The target is ferritin from Nocardia.

Target sequence: MTDSTLAEVFPVALRDQIRRGFTIAQQYLACAVYFDARRLPHLAAQCYRRHDRHRDNALRGVRHLLDRAIEVRIGGVDEPRSDLRSPRAAVEILLAAEQVFTGTAIALVDTARSQGDHLGEQFASWFLEEQQENVAALTTLLAVFDREEGTLFDIEEFVGRDMPGPGKSGPSGPEIAGAGKGI

Starting binder sequence: MERSLEEVYFELQRELLRELEEVPDRYSDSGGSSDGPDFDELFRELDELQEEHNRRFREFLRRHRERGRR

In silico complex, binder last:
Amino acid sequence: MTDSTLAEVFPVALRDQIRRGFTIAQQYLACAVYFDARRLPHLAAQCYRRHDRHRDNALRGVRHLLDRAIEVRIGGVDEPRSDLRSPRAAVEILLAAEQVFTGTAIALVDTARSQGDHLGEQFASWFLEEQQENVAALTTLLAVFDREEGTLFDIEEFVGRDMPGPGKSGPSGPEIAGAGKGI
Amino acid sequence: MERSLEEVYFELQRELLRELEEVPDRYSDSGGSSDGPDFDELFRELDELQEEHNRRFREFLRRHRERGRR
């Protein structure tokens, strides 16, 4: 087998996806701090929430491996881009990061299916569903930024009132934790 | 011929971008000035468009999973 077939092993691919998940969480944190410092509180809050969601989703990947008695090694995270030149540029960086992350999520689903890993495919499909919603949310936000008549105050209002939080509108996915916490 | 997850994802993403570019045009009845369309209505349409986009992808992914279990 060539090195290209190692990406078809689902647990190996999921460990890489977990590392990428912590990395993108750090990018959201950098953007949250940028918006906070510029007194854009709704954009900052969205970024803090999405930092938390990405971190939690990475930990759901960790839980998936632990539940299957697979060794989990926690790797490092990549340094986020902190040279943010404008609010729009910060959102562009996040969208680009989410798009790359979605590409690896698609590959994760394909890997699970090619290996006949039903539990892995169920988890990865849920993960991809989350990613599609994340990309759509940021794509929509950029459209609001690009309105000729929009201001930062209008954008803040959109984000505070109309932009969905992460994971709030998704359908049932694979179970991540017990609903009742021991009930 | 069955389309891949990647092909469907990017097709839906392109459709979303097209729709998002057209939304301001549907509210151009106000003359296109700083007195533009009601932001509440615009933002509601953007949210509905996003939700429909998400719903279509979720349905595709559900069907794709079911075919994979055969």

Every structure and outcome here is computed, and none has been measured.

## Trial 1

We change the binder from D to G at position 40 and L to M at position 42. D40 forms a salt bridge with target R161, and L42 rests against target R147. Predicted binding is reduced. M42 keeps its contact, but glycine cannot pair with R161 and tends to destabilize helices, making it the likelier culprit.

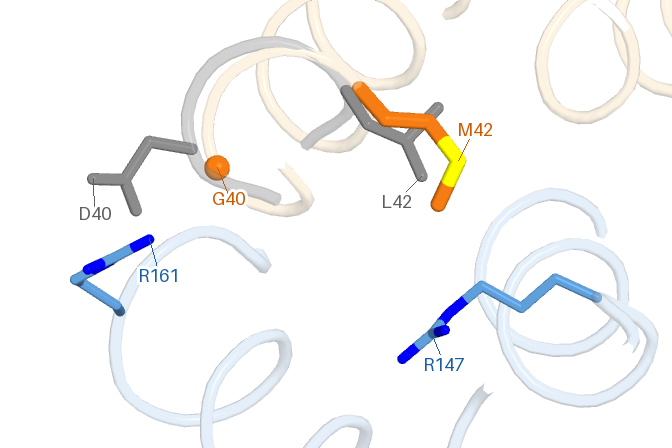
Binder positions 40 and 42 change to G and M near target R161 and R147, with old side chains gray, new ones orange and target residues blue. In every panel, a dashed line is a polar contact in that particular model; the text goes by what most predictions agree on, which may be fewer bonds.

## Trial 2

Next come G to N at position 32, L to F at 61 and H to R at 64. G32 sits in a loop without lasting target contact, L61 touches target S125, L128 and E129, and H64 hydrogen-bonds to target R113. This design comes out far behind in the prediction. F61 keeps the same neighbors, but R64 puts a positive charge beside R113, so repulsion probably contributes.

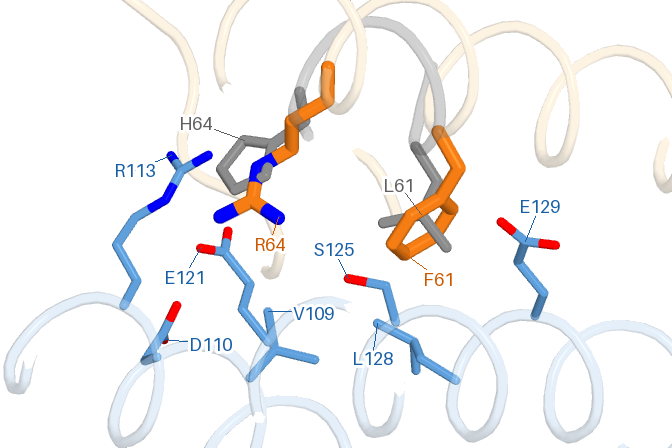
L to F at 61 and H to R at 64, near target R113, S125, L128 and E129.

## Trial 3

We try L to I at position 17, F to T at 39 and F to M at 57. On the target, L17 touches T139, F39 meets R147 and D154, and F57 covers L128 and Q132. The calculation disfavors the result. I17 only grazes T139, T39 loses its partners, and M57 no longer reaches L128. Thinner packing across these sites is a plausible cause.

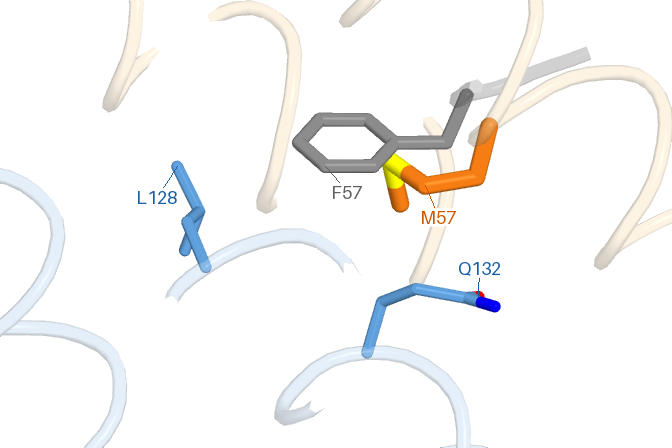
F to M at 57, beside target L128 and Q132.

## Trial 4

The substitutions are L to T at position 20 and R to Q at 58. L20 lies against target T139 and T140, while R58 touches target E129 and forms a salt bridge with E133. We expect a much weaker binder, and the calculation cannot place it reliably. Either the lost hydrophobic bulk or the lost charge could be responsible.

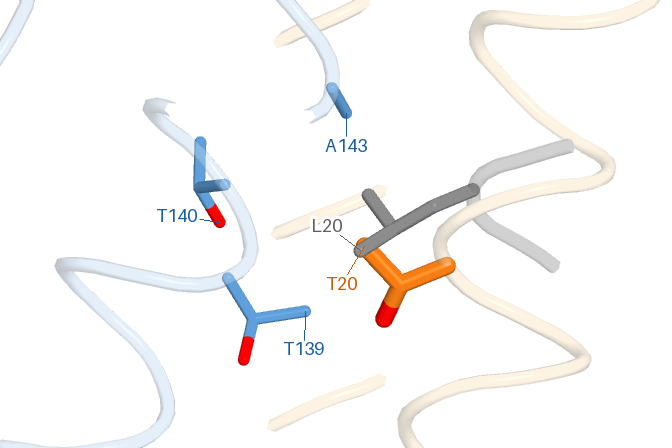
L to T at 20, near target T139, T140 and A143.

## Trial 5

Here we make F to W at position 39 and H to Y at 64. F39 contacts target R147 and D154, and H64 leans on and hydrogen-bonds to target R113. Predicted binding is improved, and this becomes the working design. W39 lies against target G150 and D154, while Y64 retains a backbone hydrogen bond to R113 and adds one to target D110. Larger rings may cover these patches better, though we cannot separate their contributions.

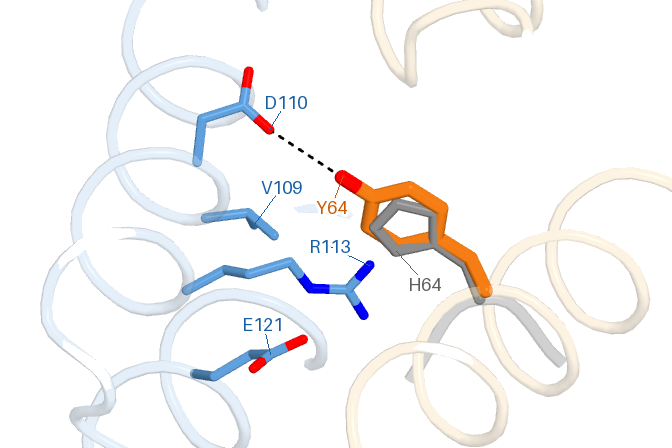
H to Y at 64, near target D110 and R113.

## Trial 6

Now take L to S at position 20, D to P at 40 and R to Y at 65. In the working design, L20 touches target T139, T140 and A143, D40 pairs with R161, and R65 meets S125. Predicted binding is sharply reduced, with no dependable bound arrangement. Position 20 has again become small and polar, although proline could also disturb the second helix.

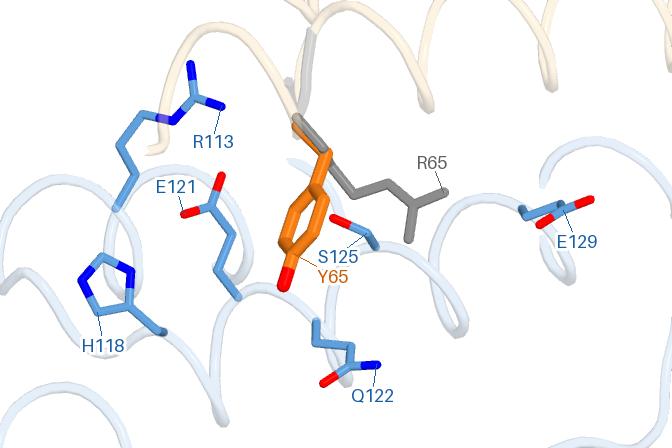
R to Y at 65, near target E121, S125 and E129.

## Trial 7

We introduce F to Y at position 43, D to R at 47 and R to Q at 65. On the target, F43 touches V144, F158 and D162, D47 just brushes D162, and R65 contacts S125. The combination comes out ahead in the prediction, and all of it enters the working design. R47 forms a salt bridge with D162, Y43 hydrogen-bonds to the backbone of target D154, and Q65 hydrogen-bonds to S125. Turning like charges into opposite ones is an attractive explanation, but it is not isolated.

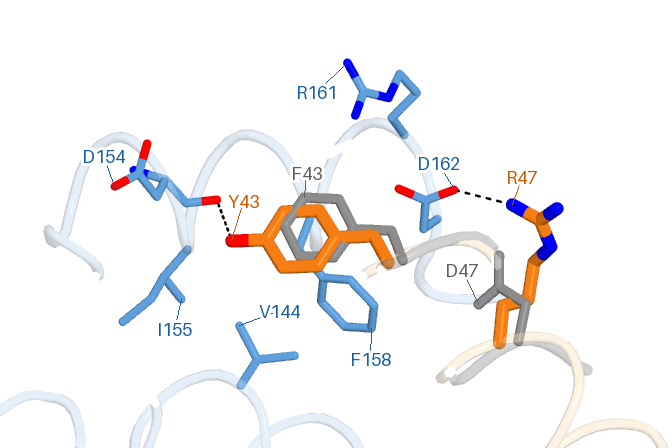
F to Y at 43 and D to R at 47, near target V144, D154, F158 and D162.

## Trial 8

This trial makes L to F at position 16, S to P at 33 and Q to K at 50. L16 touches target A136 and T139, and S33 has no regular partner. Q50 contacts target A136, A137 and P164 and hydrogen-bonds to T140. Predicted binding is essentially unchanged, so we keep the working design. F16 preserves its contacts, while K50 retains only A136, suggesting that the bond to T140 is dispensable.

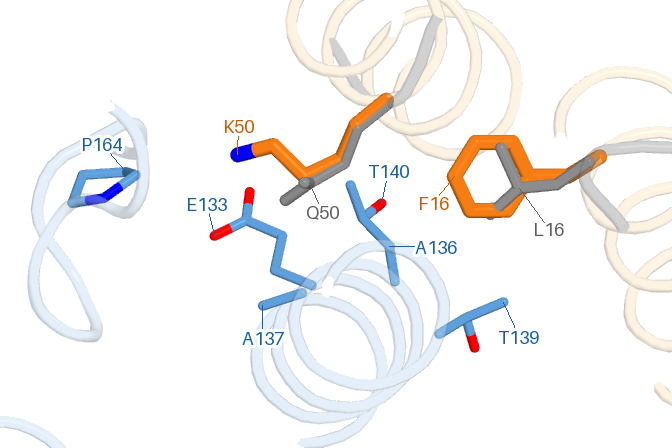
L to F at 16 and Q to K at 50, near target A136, A137, T139 and T140.

## Trial 9

Consider L to F at position 5, R to E at 47 and R to L at 58. L5 nestles among target I106, V109 and L128. R47 pairs with target D162, and R58 with E129 and E133. The calculation strongly disfavors this design and finds no trustworthy placement. Removing positive charges that face acidic residues probably hurts, and F5 may also crowd its site.

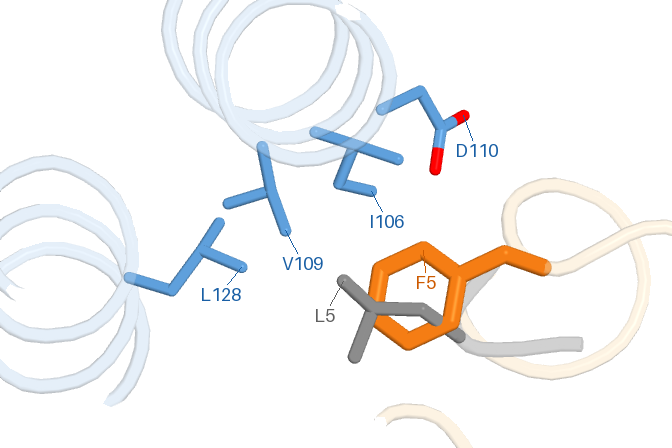
L to F at 5, among target I106, V109 and L128.

## Trial 10

We make L to Q at position 5, L to A at 16 and Y to L at 43. On the target, L5 meets I106, V109 and L128, L16 meets A136 and T139, and Y43 lies against V144 and F158 while bonding to D154's backbone. The design falls far behind in the prediction, and its position on the target is uncertain. Each substitution sacrifices nonpolar surface or an aromatic ring, which may loosen both binder helices' hold.

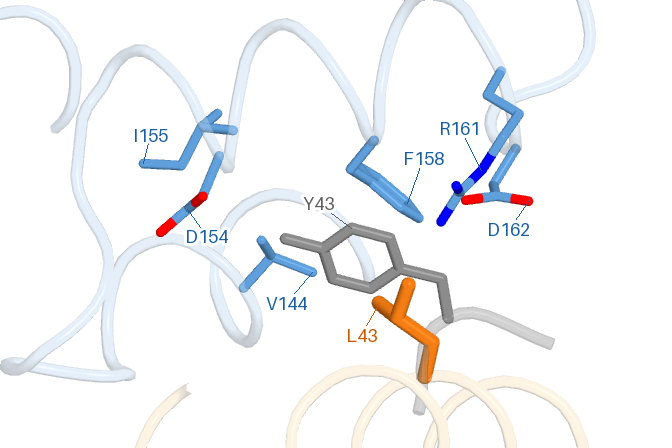
Y to L at 43, near target V144, D154 and F158.

## Trial 11

Here we pair L to Q at position 5 with H to Q at 53 and Y to Q at 64. L5 occupies the target's patch around V109, H53 hydrogen-bonds to target Q132, and Y64 engages D110 and R113. A much weaker binder is expected, with no convincing complex. Glutamine can hydrogen-bond but is probably a poor replacement for leucine or a ring. Still, L5 never changes alone, so its share is uncertain.

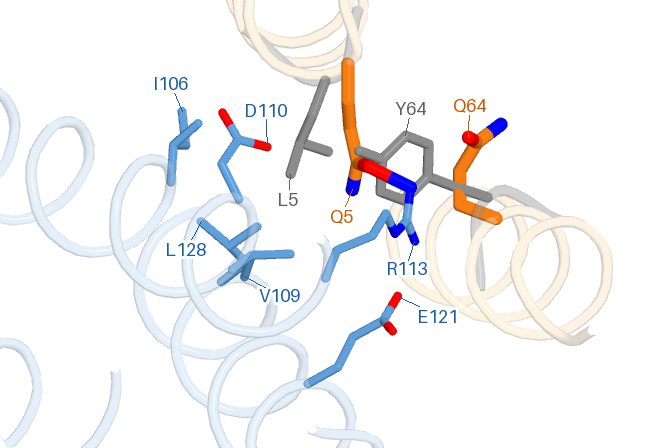
L to Q at 5 and Y to Q at 64, near target V109, D110, R113 and L128.

## Trial 12

Next are Y to F at position 43 and Q to K at 50. Y43 hydrogen-bonds to the backbone of target D154, and Q50 to target T140. The prediction is about level, and the working design stays. Both bonds disappear, but F43 still rests against target V144 and F158. The ring seems to matter more than its hydroxyl.

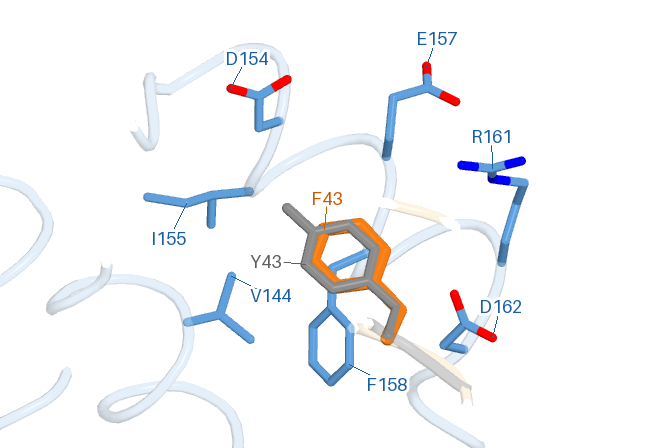
Y to F at 43, near target V144, D154 and F158.

## Trial 13

We try L to F at position 16 with R to Y at 26. L16 contacts target A136 and T139, while R26 is a loop residue without a consistent partner. The calculation has no real preference, so neither is kept. F16 holds the same contacts and Y26 gains none. Position 16 apparently accepts a larger hydrophobic residue without benefiting.

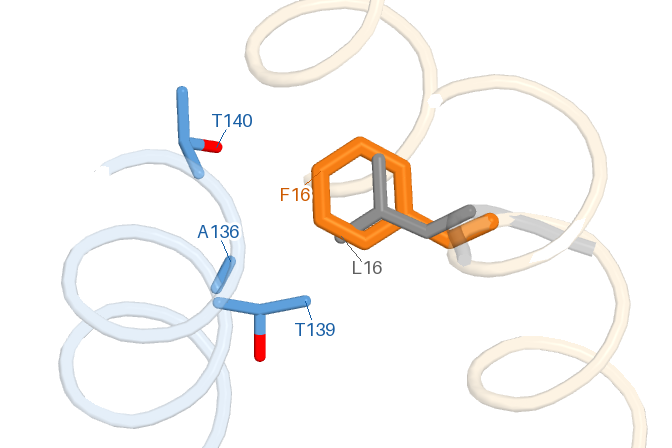
L to F at 16, beside target A136 and T139.

## Trial 14

The substitutions are Q to Y at position 13, F to W at 60 and Q to V at 65. Q13 hydrogen-bonds to target T139, F60 makes no lasting target contact, and Q65 hydrogen-bonds to target S125. Predicted binding hardly moves, and nothing carries forward. Y13 keeps its bond and reaches target V135, while V65 trades S125 for E121. Either these sites are tolerant or their effects cancel.

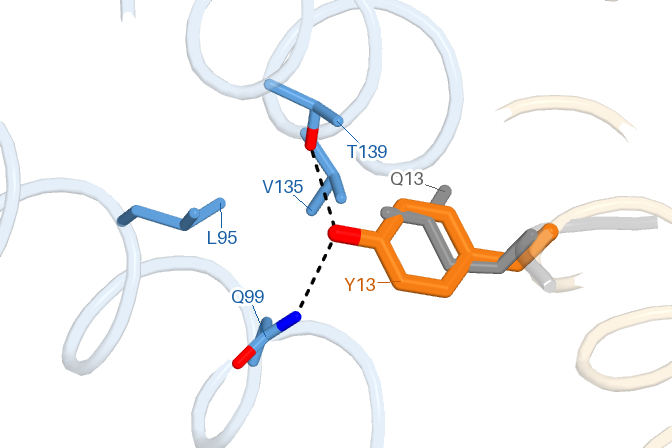
Q to Y at 13, near target V135 and T139.

## Trial 15

Now we make P to N at position 24 and Y to F at 64. P24 skims target R147, and Y64 contacts target R113 and hydrogen-bonds to D110. The prediction is effectively a tie, leaving the working design in place. N24 bonds to R147 and the backbone of target A143, but neighboring binder residues lose their links to R147. F64 keeps R113 and gives up D110, so this hydroxyl also looks optional.

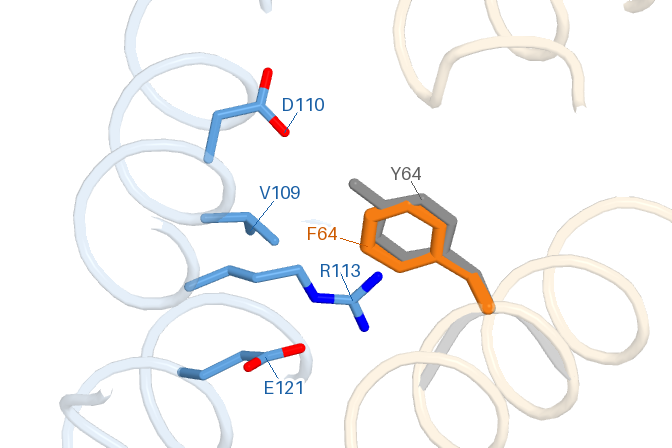
Y to F at 64, near target D110 and R113.

## Trial 16

We introduce P to I at position 37, F to N at 57 and L to I at 61. On the target, P37 touches E149, F57 covers L128 and Q132, and L61 meets S125 and E129. Predicted binding drops steeply. I37 loses contact, I61 shifts from S125 to L128, and N57 hydrogen-bonds to Q132 but leaves L128. Methionine at 57 also lost L128, hinting that the ring's reach matters.

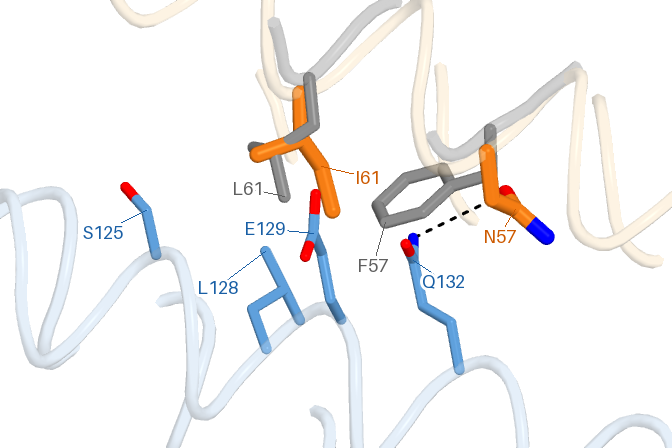
F to N at 57 and L to I at 61, near target S125, L128, E129 and Q132.

## Trial 17

Take E to F at position 6, P to I at 24 and D to I at 25. E6 grazes target I106, P24 grazes target R147, and D25 forms a salt bridge with R147. This design comes out behind in the prediction. F6 gains target G103 and I106, and I24 reaches A143, but the salt bridge and nearby backbone bonds to R147 vanish. The added packing may not compensate for those losses.

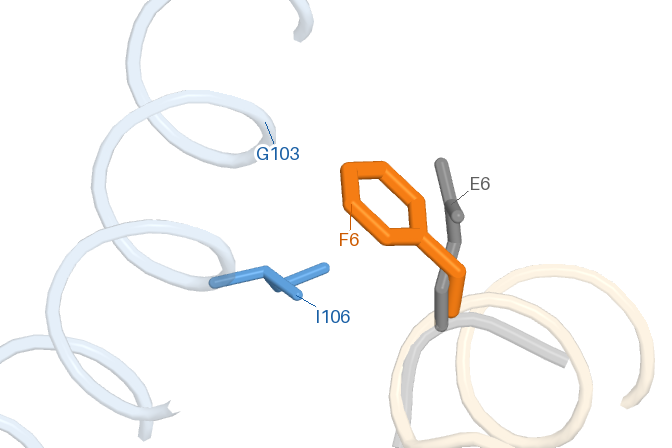
E to F at 6, beside target G103 and I106.

## What the target wants

The best design overall comes from trial 7 and carries W39, Y43, R47, Y64 and Q65. It is predicted to bind better than the starting design, with a confidently modelled interface.

Its sequence: MERSLEEVYFELQRELLRELEEVPDRYSDSGGSSDGPDWDELYRELRELQEEHNRRFREFLRRYQERGRR

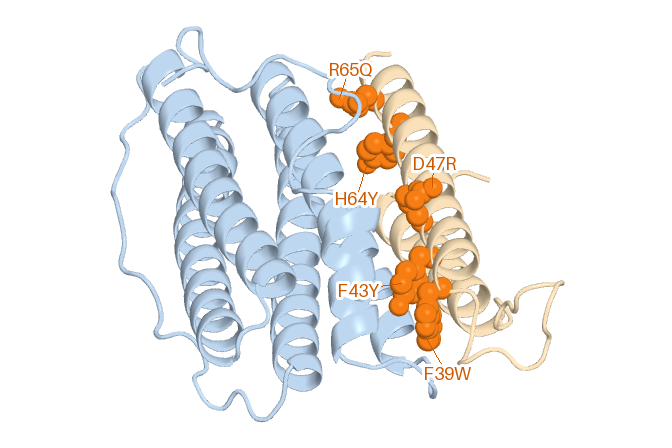
The whole complex, with the target pale blue, the binder pale orange and side chains that differ from the start as orange spheres.

Because substitutions always come in groups, advice on single positions is inference. The predictions favor leucine at binder position 5 against target I106, V109 and L128, leucine at 20 against T139, T140 and A143, and leucine or phenylalanine at 16. They favor aromatic rings at binder positions 39, 43, 57 and 64, facing target D154, F158, L128 and R113 respectively. Around that packing, they favor complementary charges: binder R47 with target D162, R58 with E129 and E133, D40 with R161, and D25 with R147.

Binder positions 13, 50 and 65 appear more forgiving, and the hydroxyls at 43 and 64 seem optional. The calculations disfavor designs that put small or polar residues at the hydrophobic anchors, remove salt bridges, or place like charges beside target R113 or D162.